Client: The target is the divalent-cation tolerance protein CutA from Euryarchaeota: MEKPTLVYTTFPNFETAKSIVGYLLEKKMIACANLREHEAHYFNDGDVSINTEIGAFLKTTENRWISLKDMINEIHPLETPAILKINIDDSNDEFKNWILNIIK

The starting nanobody, numbered sequentially along its chain, is: EVQLVESGGGVVQPGGSLRLSCAASGFTFSDYAMSWVRQAPGKGPEWVSSISKKGDLGYYADSVKGRFTISRDNSKNTLYLQMNSLRPEDTALYYCAREKSHHRYGYLKSSQGTLVTVSS

Here is the predicted structure of the unmutated complex.
Amino acid sequence: MEKPTLVYTTFPNFETAKSIVGYLLEKKMIACANLREHEAHYFNDGDVSINTEIGAFLKTTENRWISLKDMINEIHPLETPAILKINIDDSNDEFKNWILNIIK
Amino acid sequence: EVQLVESGGGVVQPGGSLRLSCAASGFTFSDYAMSWVRQAPGKGPEWVSSISKKGDLGYYADSVKGRFTISRDNSKNTLYLQMNSLRPEDTALYYCAREKSHHRYGYLKSSQGTLVTVSS
């Protein structure tokens, strides 16, 4: 049984996020994406750095995960982007069915 | 030693076009996303455009989208920026940069840049 899954990644700005999400939608690799600006706090050369970035929640399926991860790795402008799979234990049936129909 | 050498700048009237080139050496060019950054007189650096490792997808600042096209030829270790419909606010020193940041576009200025002047 095909299952939906959630993929989390980040982008350095909104222009890049919109471009990549648009490409992934066109290729039917994701059914939708939620983009949200946030502060990133992280270690950089031994110090904590802070900057604004864009978080992206990508709605896709288990069958697409490997291909989606590989595609993001190829096109993402950052050297070591976060590309995290988040398992979905359960969801409302209507939304699950919509995802599956969009990217079948 | 990493080297990036820009060329193709010049003086052009508003509405004109220029094509910038960046010759890369000293690293495996196809392993890195590449960017164009510009710096106008009296201003800080501004990200203009980036391109994926294989050149499949280009990313653009809103101020240049639809007018500029980034491209690369990995067989020639060369990055390009086609600039059309140039405006006076595009006047700046243009640099190419190798992307090596984990969270934001990094600016590794290892070159002289190439000057673009748009004036009537």

Consultant: All the structures and outcomes here are computed predictions, not laboratory measurements.

Client: The first variant is R104W+Y105M. Binder R104 rests against target N51, and binder Y105 against target P12 and P77. Is the pair beneficial, detrimental or neutral?

Consultant: Detrimental, by prediction, so the starting design remains the current lead. No reliable bound arrangement emerges. Losing an aromatic ring against two prolines may matter, but the effects of the two swaps cannot be separated.

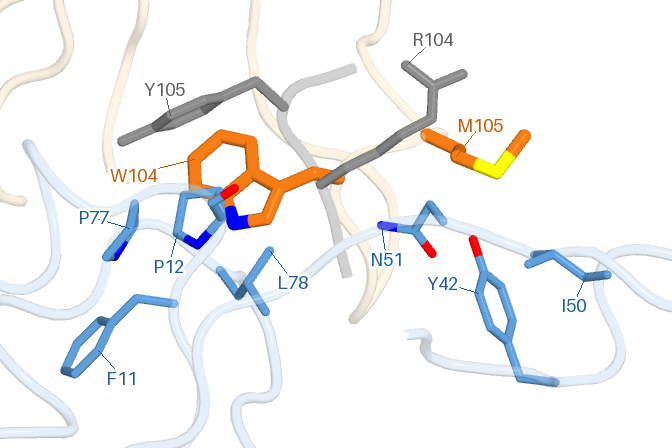
R104W+Y105M near target P12, N51 and P77, with old side chains in gray, new ones in orange and target residues in blue. Only one of the repeated predictions is pictured each time, with dashes for its possible hydrogen bonds; the discussion ignores those that don't recur across predictions.

Client: Binder A33 touches target loop residue P77, and binder R104 touches target N51. How should A33R+R104T rank against the current lead?

Consultant: Far below it in predicted binding, with no dependable placement on the target. Arginine may be too long for the space alanine occupies, though R104T could contribute.

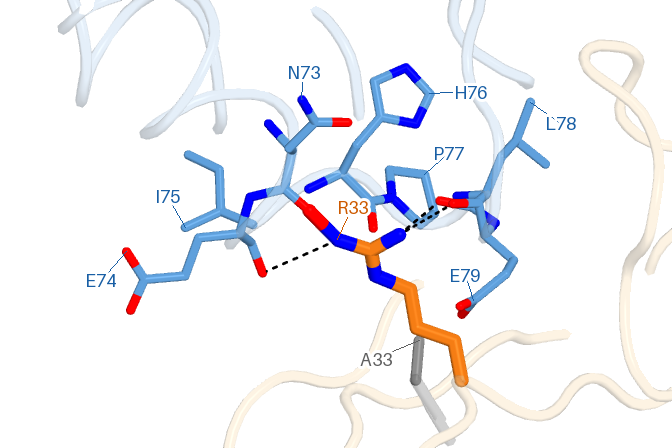
A33R beside target I75, H76 and P77.

Client: R104G+G106N removes the side chain lying on target N51 and adds one at binder G106, which has no lasting contact. Does the nanobody bind more or less avidly?

Consultant: More avidly, the prediction suggests, and this becomes the current lead. G104 grazes target P12, N51 and L78, while N106 just reaches target strand residues Y42 and N44. Binder H103 now packs against target E53, although binder Y105 leaves target P77. Shedding arginine may let the binder loop settle differently, and asparagine offers a small polar partner for the strand; either could account for the gain.

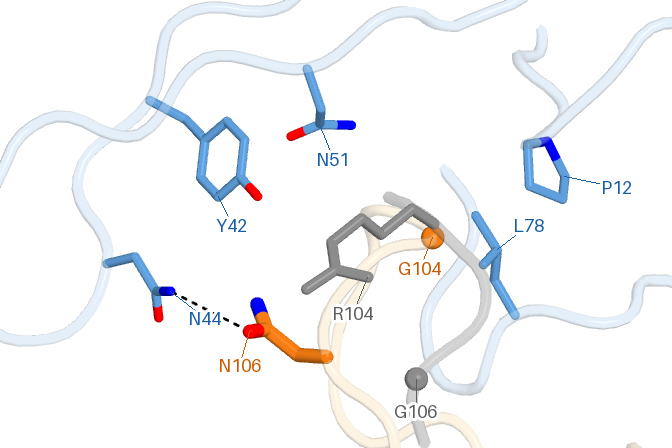
R104G+G106N with target P12, Y42, N44, N51 and L78.

Client: Binder K53 hydrogen-bonds to the backbone of target N73. Binder Y59 lies on the target helix at T16, S19 and I20 and bonds to the backbone of target I75. Will K53Y+Y59W engage the target more strongly?

Consultant: No, much less strongly, as modelled, and no convincing complex forms. Both swaps put backbone hydrogen bonds at risk and add ring bulk beside helices, so either might be responsible.

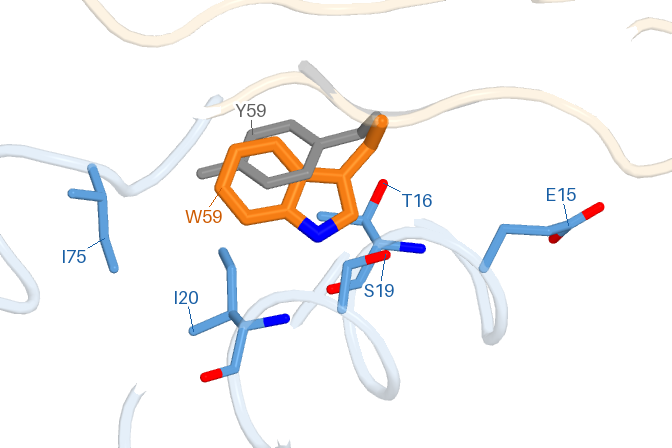
Y59W, overlaid on the earlier design's pose, with target T16, S19, I20 and I75.

Client: Binder S52 sits against target I75, and binder Y105 now against target N51. What does S52G+Y105T do to binding?

Consultant: It greatly impairs predicted binding. G52 only skims target E74, I75 and H76, and binder K53 loses its bond to target N73. T105 keeps the N51 contact and bonds to target Y42, while binder Y59 and H103 also gain contacts. Looser support around target I75 may outweigh those additions, though losing the tyrosine ring could also hurt.

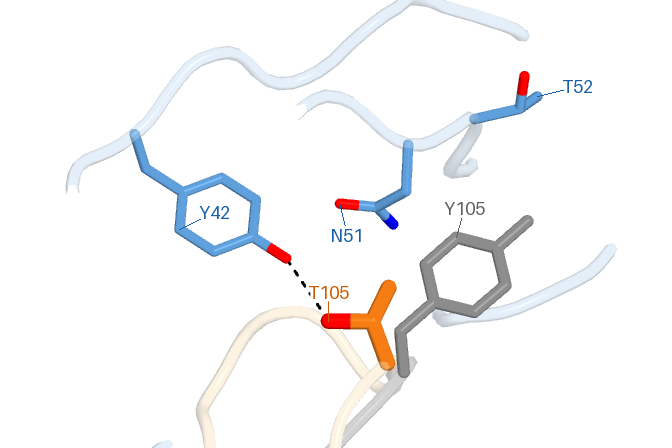
Y105T with target Y42, N51 and T52.

Client: Binder K54 brushes target E74, while binder H103 packs against target Y42 and E53 and hydrogen-bonds to the latter. Which label suits K54Y+H103E: beneficial, detrimental or neutral?

Consultant: Strongly detrimental in the prediction, which finds no trustworthy binding geometry. A glutamate facing target E53 would bring like charges together, a plausible cause, although K54Y is not tested alone.

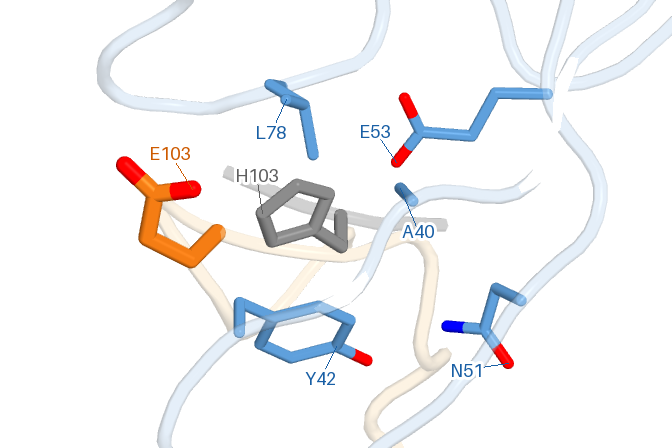
H103E among target A40, Y42 and E53.

Client: Binder E99 leans on target L78, and binder K100 hardly reaches target E79. Where does E99S+K100S rank against the current lead?

Consultant: About level in computed binding, so it is not kept. The serines make much the same contacts, while binder H102 gains a hydrogen bond to target T80 and binder H103 meets target A40. In this setting, the two long charged side chains seem dispensable as a pair.

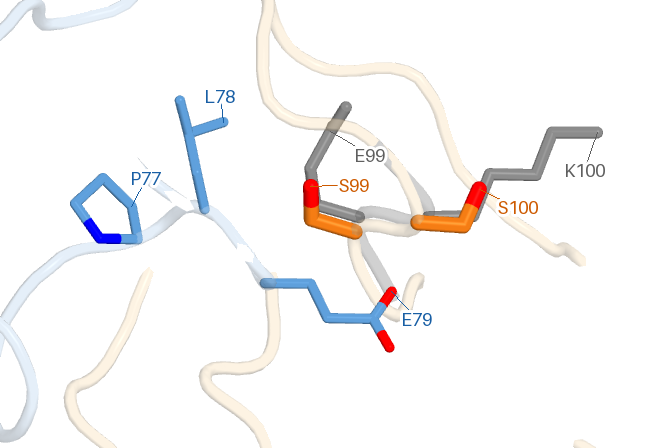
E99S+K100S along target P77, L78 and E79.

Client: Binder L57 nestles against target helix residues Y23 and I75, and binder K100 is at the fringe of target E79. After L57Y+K100H, is binding more or less avid?

Consultant: Far less avid, by prediction, with no settled position for the nanobody. Leucine probably fits that hydrophobic patch better than a longer, rigid tyrosine, but the histidine's share is unknown.

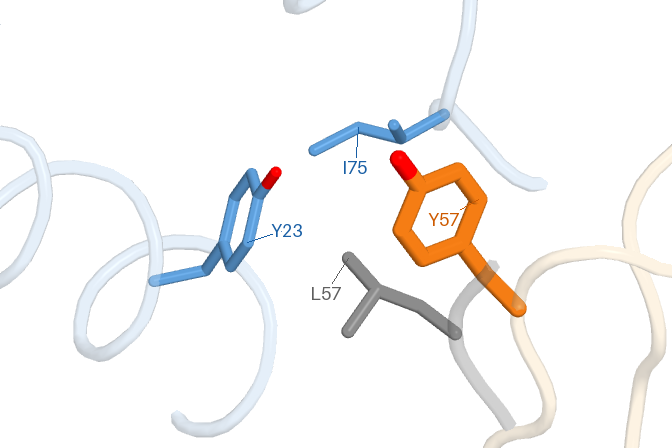
L57Y with target Y23 and I75.

Client: Binder A33 contacts target P77, and binder N106 lightly meets target Y42 and N44. Will A33Y+N106S let the nanobody engage more strongly?

Consultant: No, it is expected to engage much less strongly, and its placement is uncertain. Both large replacements for A33 occur in failing pairs, which suggests little room beside the proline without proving it.

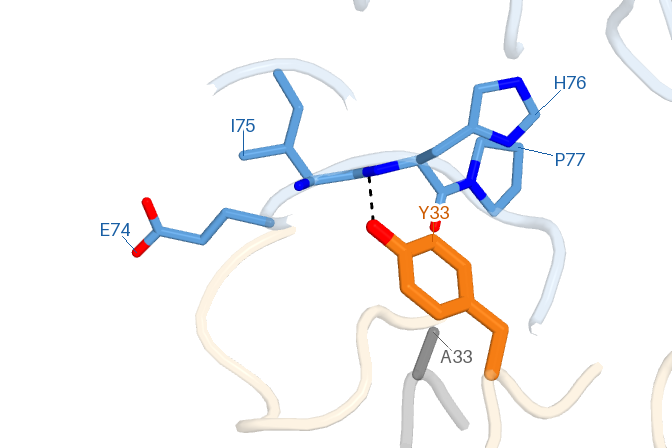
A33Y next to target E74, I75, H76 and P77.

Client: S52L+K100D alters the binder serine touching target I75 and the lysine grazing target E79. Explain its effect on binding.

Consultant: It sharply impairs modelled binding, leaving no credible complex to inspect. Leucine may crowd a site suited to serine, and aspartate may be repelled by target E79.

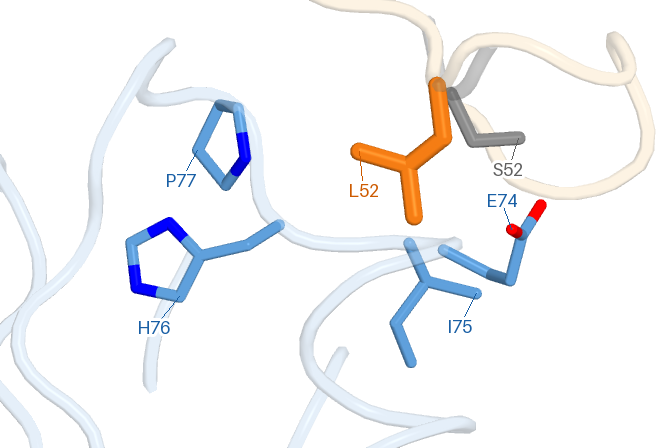
S52L, superimposed on the earlier design's pose, with target E74, I75, H76 and P77.

Client: Binder S50 is just within reach of target P77, and binder Y105 rests on target N51. Would you call S50I+Y105F beneficial, detrimental or neutral?

Consultant: Very detrimental, according to the prediction. Without a reliable pose, the cause stays open: branched isoleucine may crowd the proline, or the tyrosine hydroxyl may be needed in these polar surroundings.

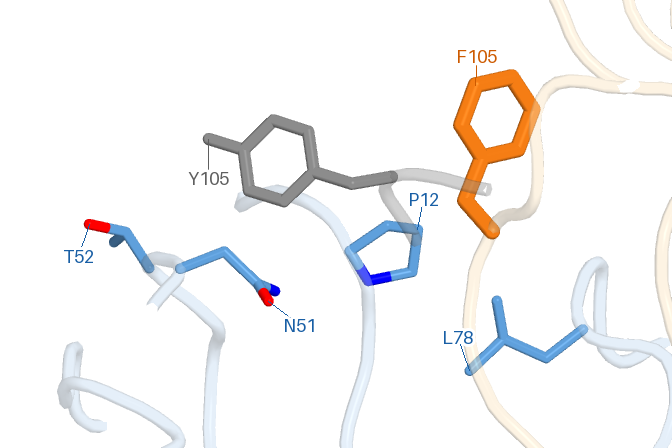
Y105F, laid onto the earlier design's pose, near target P12, N51 and L78.

Client: Binder H102 lies against target loop residue T80. How does H102A alone rank against the current lead?

Consultant: Far above it in predicted binding, so it becomes the current lead. Alanine still touches T80, and its neighbors gain partners: binder R98 forms a salt bridge with target E79, binder K100 another with target D45, and binder S101 pairs backbone to backbone with target T80. Binder H103 loses its packing on target E53. The smaller side chain probably lets the surrounding loop sit closer to the target.

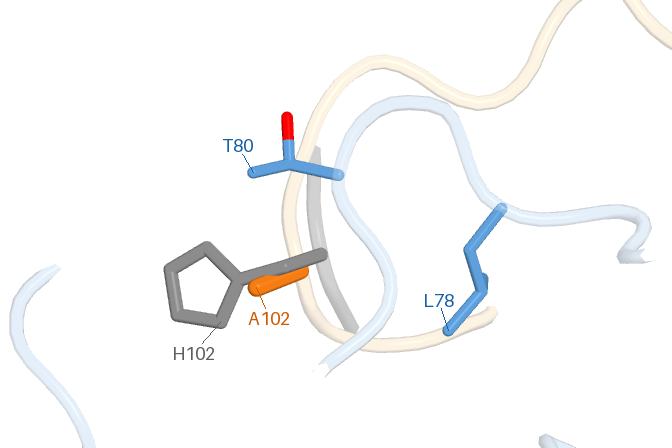
H102A beside target L78 and T80.

Client: Binder Y59 covers target T16, S19 and I20 and bonds to the backbone of target I75. After Y59N, does the nanobody bind more or less avidly?

Consultant: Apparently neither; predicted binding looks about unchanged, and tyrosine stays. N59 touches target T16 and S19 and hydrogen-bonds to S19, while binder L57 takes up target I20. Binder K53 and E99 gain contacts, but binder K100 loses its bridge to target D45. These exchanges seem to balance, so a ring is not essential here.

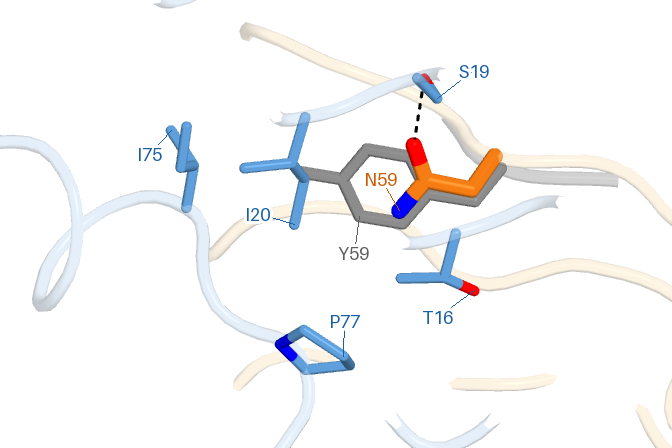
Y59N with target T16, S19, I20 and I75.

Client: Binder E99 touches target L78, and binder N106 now hydrogen-bonds to target Y42 and N44. Will E99R+N106Y engage the target more strongly?

Consultant: No, far less strongly, as computed. R99 spreads over target P12, P77 and L78, but Y106 has no stable partner. The salt bridges to target E79 and D45 vanish, along with the backbone bond to target T80. Contacts gained elsewhere apparently cannot make up for this polar network.

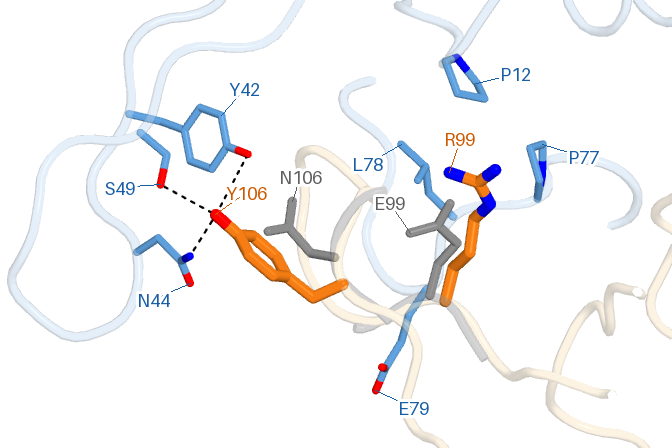
E99R+N106Y with target P12, Y42, N44, P77 and L78.

Client: Binder D56 has no persistent target contact, while binder S101 pairs its backbone with those of target E79 and T80. What does D56L+S101G do to binding?

Consultant: It enhances predicted binding, and both swaps join the current lead. L56 reaches target Y23, G101 keeps the backbone pairing and adds a bond to target E79, and binder H103 packs against target E53 again. Leucine plausibly extends the hydrophobic patch, while glycine may ease the loop's fit; neither can be credited alone.

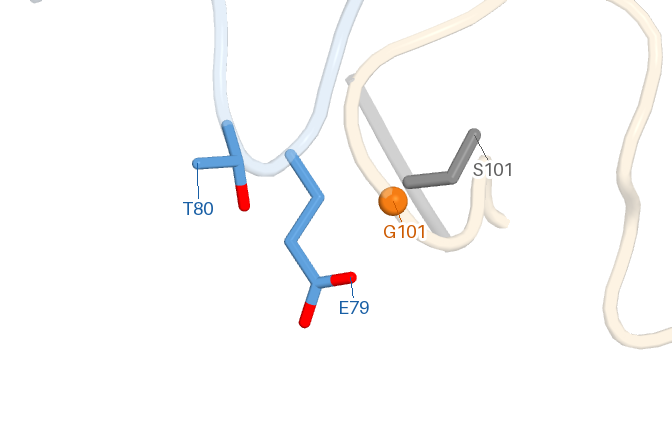
S101G alongside target E79 and T80.

Client: Binder R98 bridges to target E79, and binder G101 bonds through its backbone to target E79 and T80. Choose a label for R98K+G101P: beneficial, detrimental or neutral.

Consultant: Markedly detrimental, by prediction. K98 loses the bridge despite keeping the charge. P101 retains backbone pairing, but binder K100, A102 and G104 lose their links to target D45, T80 and N51, respectively. Lysine may lack arginine's reach, and proline's rigid ring may distort the loop.

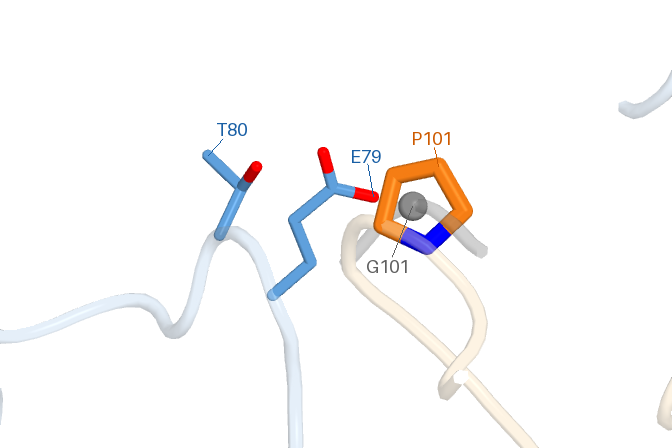
G101P with target E79 and T80.

Client: Binder K54 makes only glancing contact with target helix residue E74. How should K54R rank against the current lead?

Consultant: Roughly level in modelled binding, so lysine stays. R54 packs against target E74 and forms a salt bridge with it. That brings no clear benefit, perhaps because pairing the charges costs them favorable contact with water.

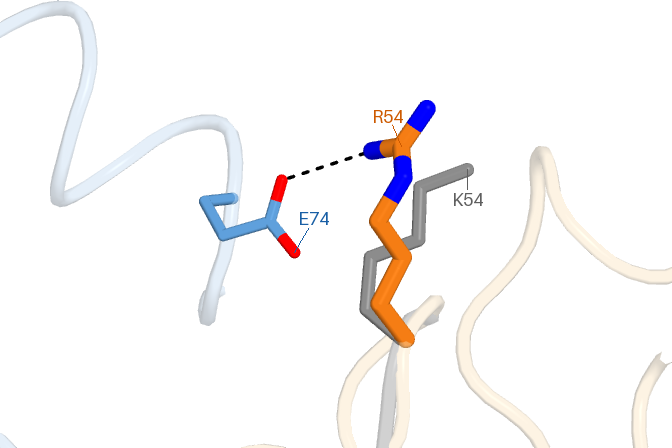
K54R beside target E74.

Client: Binder K53 bonds to the backbone of target N73, and binder H103 sits on target Y42 and E53, hydrogen-bonding to E53. After K53Y+H103D, is binding more or less avid?

Consultant: Much less avid, the prediction indicates, with no well-defined complex. Both acidic replacements for H103 fare badly, consistent with repulsion by target E53. However, K53Y also appears in another failing pair, so either swap could be at fault.

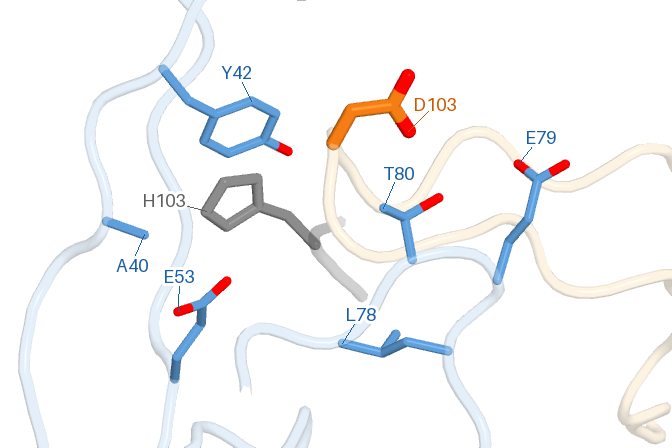
H103D, overlaid on the earlier design's pose, near target A40, Y42 and E53.

Client: Which design ranks best overall?

Consultant: The one carrying D56L+S101G+H102A+R104G+G106N, which has a confidently modelled interface and far better predicted binding than the start: EVQLVESGGGVVQPGGSLRLSCAASGFTFSDYAMSWVRQAPGKGPEWVSSISKKGLLGYYADSVKGRFTISRDNSKNTLYLQMNSLRPEDTALYYCAREKGAHGYNYLKSSQGTLVTVSS

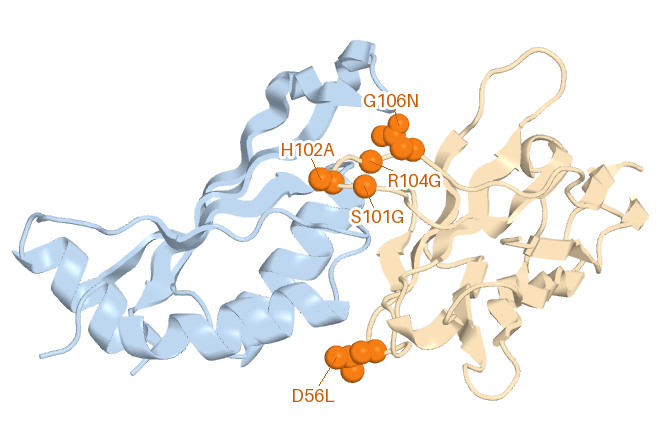
The whole final complex, with the target pale blue, the binder pale orange and side chains that differ from the start as orange spheres.

Client: What does this target want from a binder?

Consultant: The predictions favor a binder loop with small residues at 101, 102 and 104, lying close to target E79, T80 and N51. Alanine at 102 has the clearest support, because its effect is isolated. Around these sit complementary polar groups: binder R98 and K100 for target E79 and D45, binder H103 for target Y42 and E53, binder Y105 for target P12 and N13, and binder N106 for target Y42 and N44.

At the target helices, they favor binder leucines at 56 and 57 against target Y23, with L57 also on target I75 and binder K53 bonding to the backbone of target N73. Binder position 59 accepts tyrosine or asparagine, and 54 accepts lysine or arginine.

They argue against bulk at binder positions 33, 50, 52 and 106, glycine at 52, acids at 103 and proline at 101, although those warnings all come from paired swaps. An added contact does not by itself improve predicted binding, especially if the loop's polar network is lost in exchange.